Designing a minibinder for a DUF3489 domain-containing protein

How does a small helical protein hold a surface that mixes charged, polar and greasy groups? The site on this Sphingomonadaceae DUF3489 domain-containing protein sets lysines and arginine alongside tryptophan, alanine and hydrogen-bonding side chains, and covering polar groups costs them their contact with water. All structures and binding changes here come from computation, not observation.

Target sequence: MNKTTSTKSRGGKPRGSVPQSESATRSHASNITTAKPSKQAKIVAMLVSEAGATLPVLVEATGWQSHTVRASLTGLRKRGYAITSDKVDGVRTYRAVAPE

Starting binder, 67 residues: NEENEEGPNTPEAQQLRQFAKDYVEDAHENGTLDEVRRDIEDMKGEKDPAERAFYWSMRRHYRKAVS

In silico complex, binder last:
Amino acid sequence: MNKTTSTKSRGGKPRGSVPQSESATRSHASNITTAKPSKQAKIVAMLVSEAGATLPVLVEATGWQSHTVRASLTGLRKRGYAITSDKVDGVRTYRAVAPE
Amino acid sequence: NEENEEGPNTPEAQQLRQFAKDYVEDAHENGTLDEVRRDIEDMKGEKDPAERAFYWSMRRHYRKAVS
């Protein structure tokens, strides 16, 4: 029982031979939801909160058109997020539940 | 870099191109490509560089899916 590999990941070492745990070619998940303040990460943060967000709010937060915002939600669904919406008093609010 | 290929090659434009690809592929699998076609018509006058990148990518993948 040693610190053979001390811990997992080496903390932000941009080397191709750095062994990401699952040979994780930071293909999709790590790039989008990592430390980078991407607009999709902002959408995720807003949608997983208990308040959720309306489409106009997401548009304003990202500066994207509504079609583009909806397309980003499709990408989240392909990743396993449960995207739901509910209409209250004529206002549709989107929410997301992260996979597991 | 292939400048002027539907806009600049910025990180945001690349991200939007990916969103468009994902969107069209999902619509193809679910049989809802008609919605994609409508979005293409709605956005063809788009002037914002990043949104134009989304539009061109969406149109390209749509044409691929229907061919």

Every swap is made in the binder, and each design is compared with the parent sequence, the best one so far.

Problem: Is my colleague right that isoleucine in place of Phe19 weakens binding?

Solution: No, predicted binding is stronger, and the swap is kept. Both side chains reach from the first helix to the target's Gln40, Trp64, Ala71 and Ser72. With the partners unchanged, the likely explanation is that compact, branched isoleucine fits among them better than a broad ring.

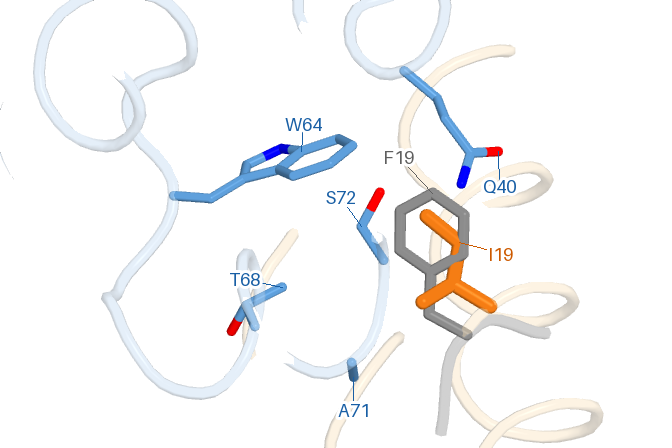
Isoleucine in place of Phe19 near target Gln40, Trp64, Ala71 and Ser72, with the old side chain gray, the new one orange and target residues blue. Only one of the repeated predictions is pictured each time, with dashes for its possible hydrogen bonds; only those that persist from model to model count as bonds in the text.

Problem: Do serine in place of Asn1 and glutamine in place of Glu51 weaken or strengthen the grip?

Solution: They strengthen the modelled grip, and both stay. Position 1 has no lasting target contact. In the third helix, Gln51 preserves the hydrogen bonds to the target's Thr68 and Gln65 backbone, and now rests against its Trp64. A neutral amide may be easier to bury than a charge, though neither swap is tested alone.

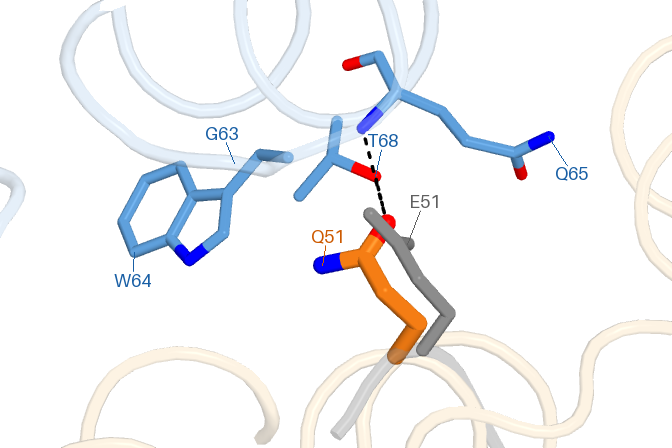
Glutamine in place of Glu51, beside target Trp64, Gln65 and Thr68.

Problem: May I ask whether histidine in place of Glu12 and phenylalanine in place of Gln15 reduce the hold?

Solution: Yes, the predicted hold falls sharply. In the parent's first helix, Glu12 forms a salt bridge with the target's Lys39 and a hydrogen bond with its Trp64, while Gln15 lies against its Gln40. The variant cannot be placed reliably, so its contacts are unknown, but losing the acid is a plausible cause.

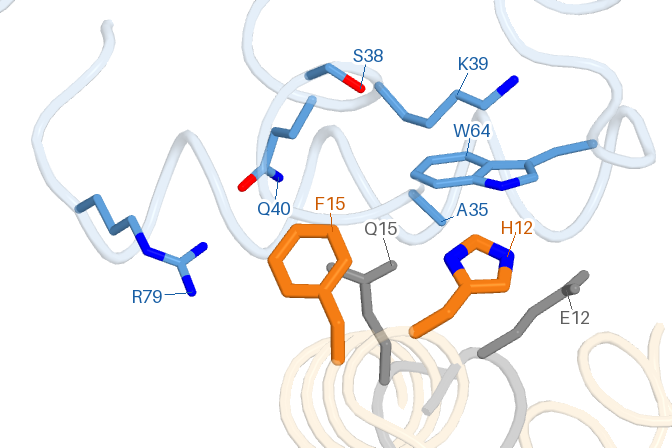
Histidine in place of Glu12 and phenylalanine in place of Gln15, near target Lys39, Gln40 and Trp64.

Problem: With asparagine in place of Asp48, how does the binder compare with the parent sequence?

Solution: It is expected to bind comparably, and the parent stands. Neither residue at this loop position settles against the target, so the charge seems to matter little.

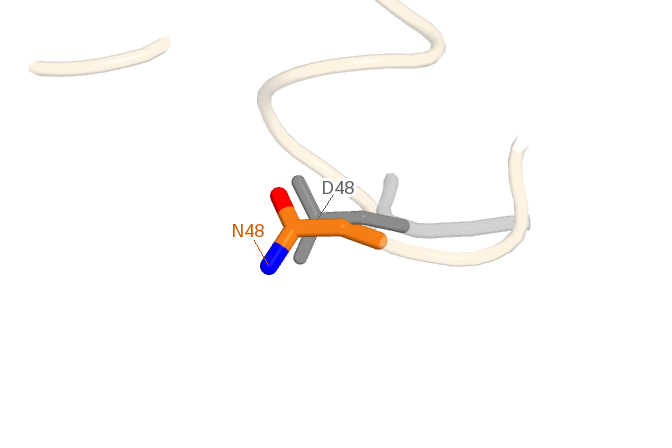
Asparagine in place of Asp48, with no target residue close enough to draw.

Problem: True or false: phenylalanine in place of Ile19, with glutamate in place of Asp39, outperforms the parent sequence.

Solution: False, it is predicted to underperform. Phe19 meets the same target residues as isoleucine. In the second helix, Glu39 trades contact with the target's His67 for a salt bridge to its Arg70, and binder Asp42 also loses His67. The new bridge evidently fails to offset the other changes, perhaps chiefly the returning ring.

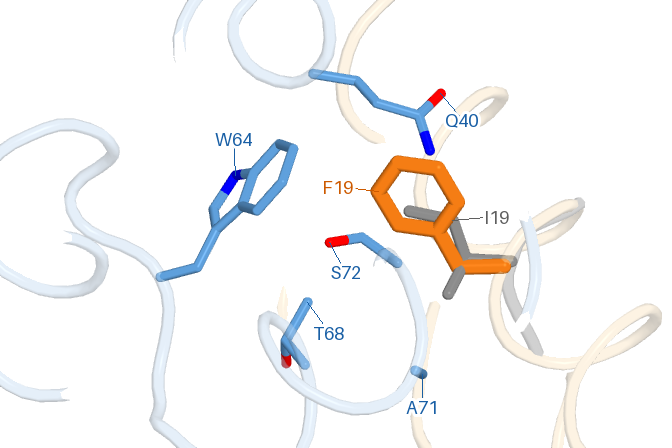
Phenylalanine in place of Ile19 near target Gln40, Trp64, Ala71 and Ser72, with the old binder laid onto the new pose.

Problem: Is it true that phenylalanine in place of Asn4, tyrosine in place of Trp56 and arginine in place of Lys64 make a poorer binder?

Solution: No, computed binding improves, and all three are carried forward. None of these positions touches the target steadily before or after, and binder Met43 loses a contact with target Gln65. The contacts do not explain the gain.

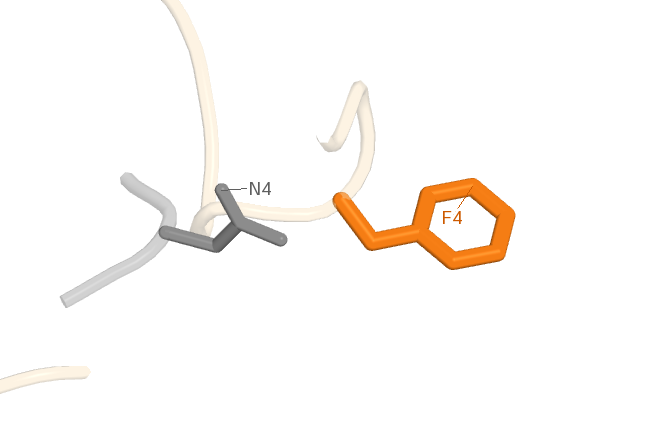
Phenylalanine in place of Asn4, with the old binder laid onto the new pose and no target residue close enough to draw.

Problem: Could you advise whether valine in place of His28 loosens or tightens the grip?

Solution: Neither, the predicted grip is essentially unchanged, and the swap is left behind. This first-helix position has no steady target partner with either side chain.

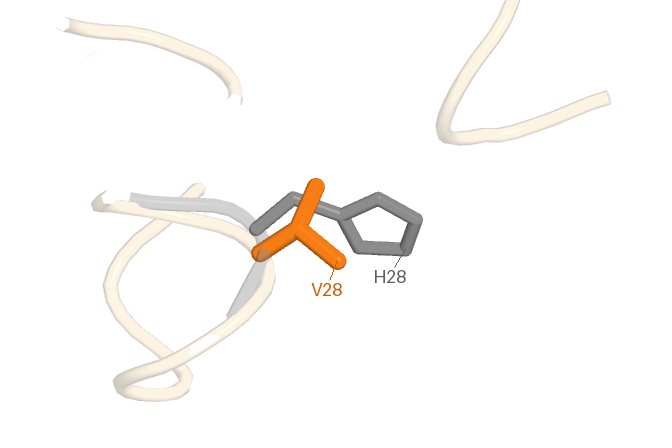
Valine in place of His28, with no target residue close enough to draw.

Problem: Does phenylalanine in place of Ile19, on its own, reduce the hold?

Solution: Yes, the modelled hold is greatly reduced. The ring meets the usual four target residues, while binder Leu16 gains contact with target Thr68 and binder Gln15 loses its hydrogen bond to target Ser38. These adjustments suggest that the larger side chain disturbs how the first helix sits.

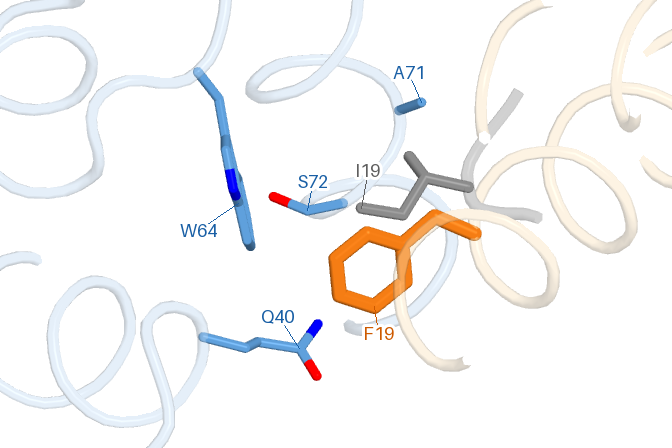
Phenylalanine in place of Ile19, among target Gln40, Trp64, Ala71 and Ser72.

Problem: How does the binder fare with threonine in place of Ile19, leucine in place of Met43 and valine in place of Gln51?

Solution: Predicted binding is far worse, and no dependable pose emerges. Threonine brings a smaller, polar group to isoleucine's packing site, leucine reshapes a side chain that lies on target His67, and valine cannot supply glutamine's hydrogen bonds to target Gln65 and Thr68. Any of these could contribute.

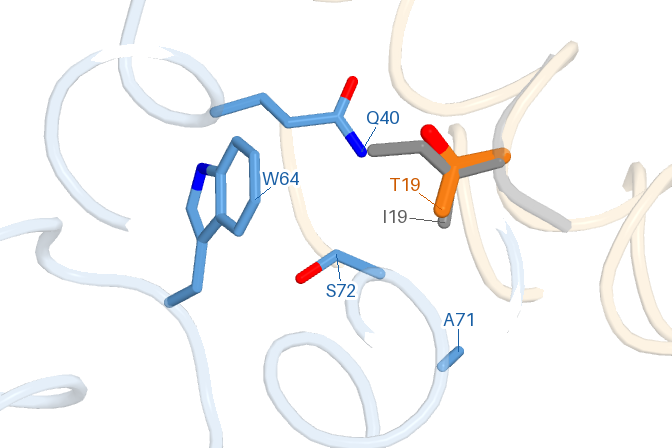
Threonine in place of Ile19 near target Gln40, Trp64, Ala71 and Ser72, with the variant laid onto the earlier pose.

Problem: True or false: tryptophan in place of Pro11, phenylalanine in place of Tyr23 and threonine in place of Met43 improve on the parent sequence.

Solution: False, the design is expected to bind less well. Trp11 finds a new contact with target Lys36, and Thr43 still touches target His67. Phe23, lacking tyrosine's hydroxyl, keeps target Ala71 but loses Thr74. Binder Asp42 and Gln51 each give up a hydrogen bond as well, so the blame cannot be placed on one swap.

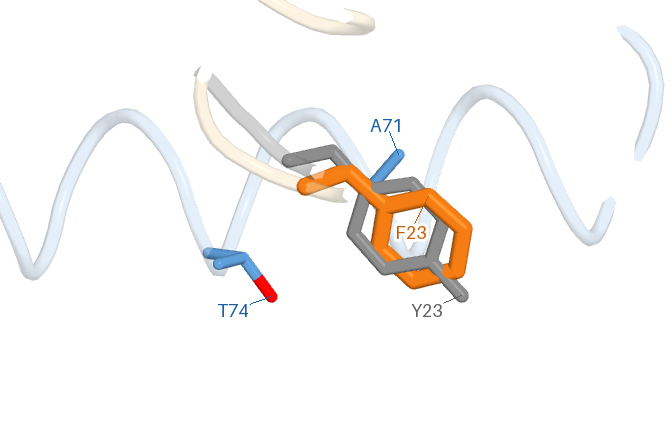
Phenylalanine in place of Tyr23, beside target Ala71 and Thr74.

Problem: My colleague thinks leucine in place of Gln15 weakens binding. Do you agree?

Solution: No, computed binding is comparable, and the parent is retained. Leucine forfeits the hydrogen bond to target Ser38 but lies against the target's Gln40 and Trp64. Nonpolar packing apparently makes up for the lost bond.

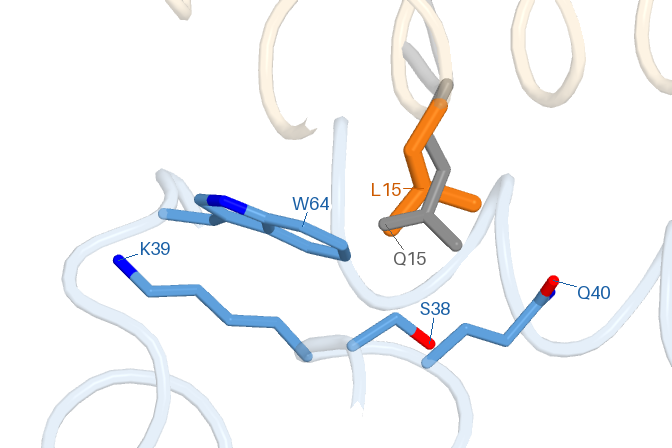
Leucine in place of Gln15, near target Ser38, Gln40 and Trp64.

Problem: Do lysine in place of Glu12, arginine in place of Leu16 and leucine in place of Ile19 strengthen or weaken the grip?

Solution: They greatly weaken the predicted grip. The binder shifts, positions 12 and 16 come away from the target, and Leu19 keeps only target Ala71. Repulsion from the target's Lys39 and the loss of greasy cover on its Trp64 are plausible causes, though the swaps cannot be separated.

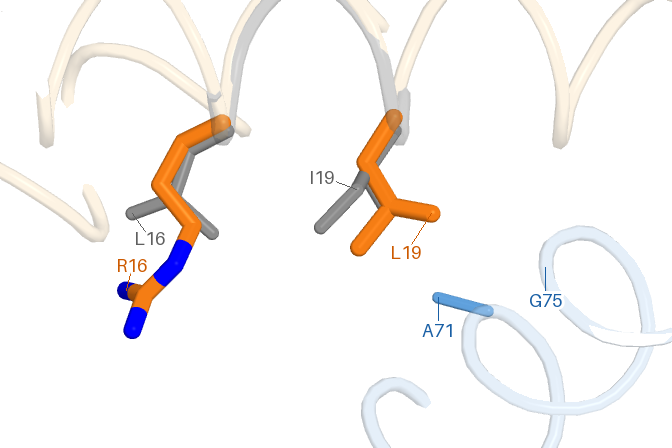
Leucine in place of Ile19 and arginine in place of Leu16, with target Ala71 and Gly75 and the old binder laid onto the new pose.

Problem: I wonder, do serine in place of Gln15 and tryptophan in place of Asp22 lessen the hold?

Solution: Yes, the modelled hold declines. Short Ser15 loses the bond to target Ser38 and only grazes Gln40 and Trp64. Trp22 spreads over the target's Gly75, Lys78 and Arg79, where aspartate made little contact, but the binder moves, and the salt bridge to Lys78 passes from binder Glu25 to Glu29. Added bulk may come at the expense of fit.

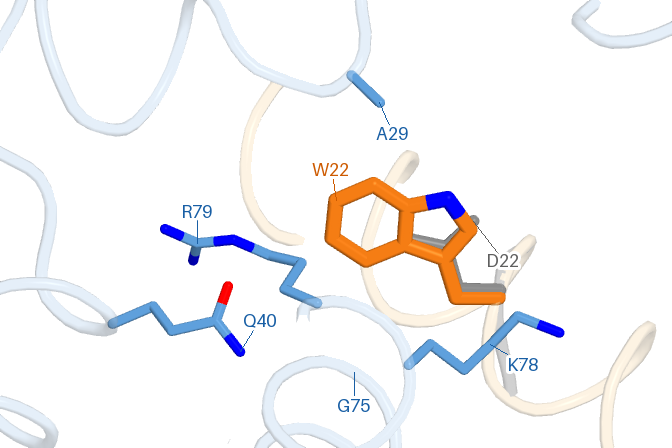
Tryptophan in place of Asp22 near target Gly75, Lys78 and Arg79, with the old binder laid onto the new pose.

Problem: Following glycine in place of Thr10, phenylalanine in place of Ile19 and arginine in place of Tyr56, how does binding compare?

Solution: It is predicted to be much worse. Positions 10 and 56 remain without steady target partners. Phe19 misses target Ala71, and binder Gln15 again loses its bond to target Ser38. Given its effect alone, the ring is the likeliest cause.

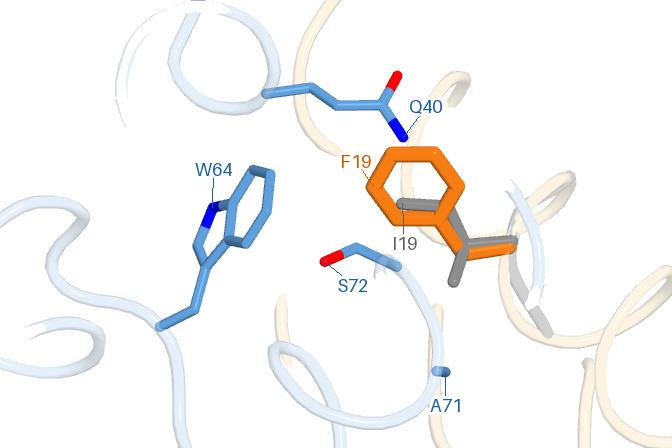
Phenylalanine in place of Ile19 near target Gln40, Trp64, Ala71 and Ser72, with the old binder laid onto the new pose.

Problem: True or false: serine in place of Asp34, leucine in place of Asp39 and alanine in place of Ser57 beat the parent sequence.

Solution: True, predicted binding improves, and this becomes the parent. Only position 39 touches the target, where leucine may cover the His67 ring more favorably than aspartate. Alanine generally suits helices, so Ala57 could help indirectly. The gain belongs to the set, and comes despite lost hydrogen bonds from binder Asp42 to target His67 and from binder Gln51 to the target's Gln65 backbone.

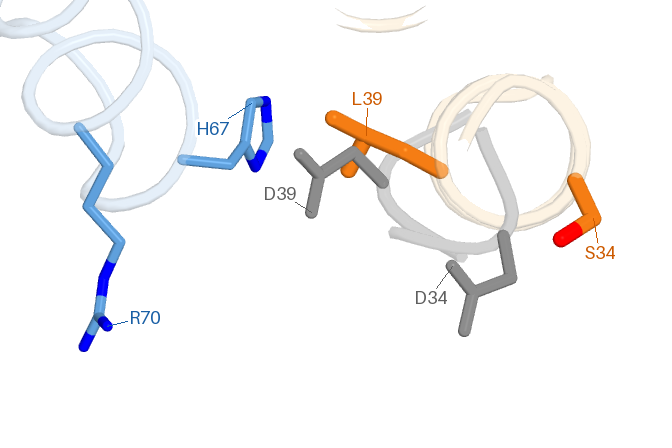
Leucine in place of Asp39 and serine in place of Asp34, with target His67 and Arg70.

Problem: Is it true that phenylalanine in place of Tyr23, aspartate in place of Glu25 and tyrosine in place of Phe54 give poorer binding?

Solution: Yes, computed binding is poorer. Phe23 again loses target Thr74, and the shorter Asp25 no longer bridges to target Lys78. Tyr54 adds target His67 to its contacts with Thr68 and Ala71, which seemingly does not compensate.

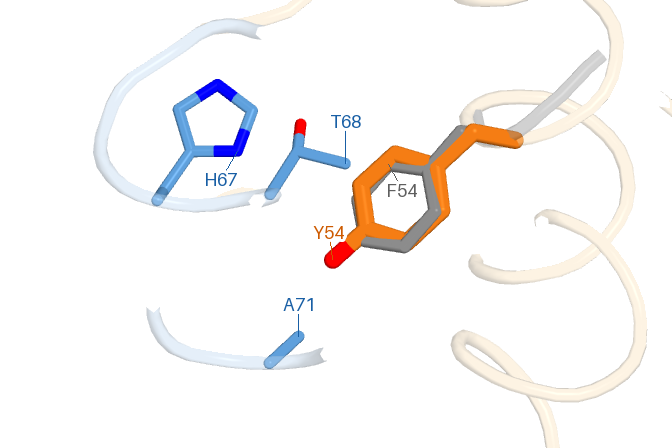
Tyrosine in place of Phe54, beside target His67, Thr68 and Ala71.

Problem: Would you tell me whether alanine in place of Glu12 tightens or loosens the grip?

Solution: It loosens the predicted grip drastically. Alanine can form neither the salt bridge to target Lys39 nor the hydrogen bond to target Trp64. This lone swap points to Glu12 as an anchor, and suggests why the histidine and lysine designs fare so badly.

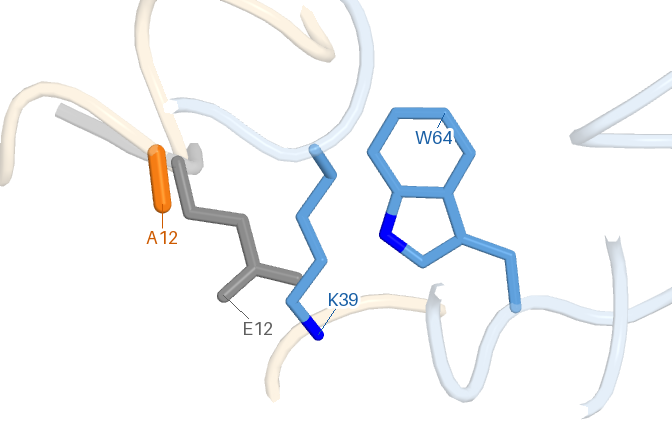
Alanine in place of Glu12, near target Lys39 and Trp64.

The best design overall is the one that introduces Ser34, Leu39 and Ala57, inheriting Ser1, Phe4, Ile19, Gln51, Tyr56 and Arg64. It is predicted to bind far better than the starting binder, and its interface is modelled with confidence.

Final binder: SEEFEEGPNTPEAQQLRQIAKDYVEDAHENGTLSEVRRLIEDMKGEKDPAQRAFYYAMRRHYRRAVS

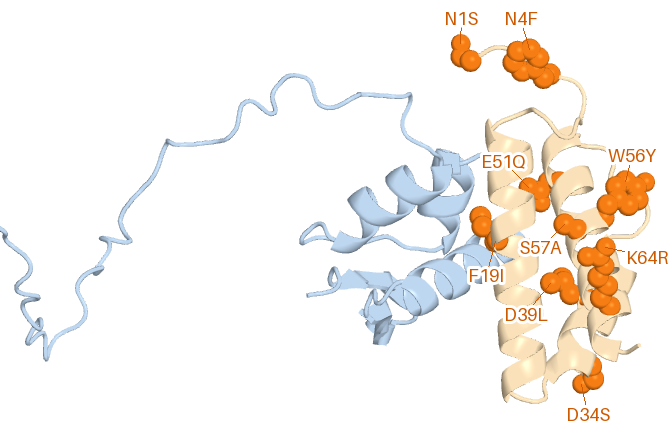
The final complex, with the target pale blue, the binder pale orange and side chains that differ from the start as orange spheres.

What does this target want? The predictions most clearly favor glutamate at binder position 12, facing target Lys39 and Trp64, and isoleucine at 19, among target Gln40, Trp64, Ala71 and Ser72. Position 15 accepts glutamine or leucine, and neighboring Leu16 adds nonpolar cover for target Trp64.

On less direct evidence from combined swaps, they favor binder Tyr23 against target Ala71 and Thr74, the reach of Glu25 toward target Lys78, and nonpolar Leu39 and Met43 on target His67. Binder Gln51 offers a neutral hydrogen bond to target Thr68, with Phe54 packing alongside. The predictions argue against removing the acid at 12 or putting phenylalanine at 19, and, more tentatively, against shortening 15 or 25 or adding bulk at 22.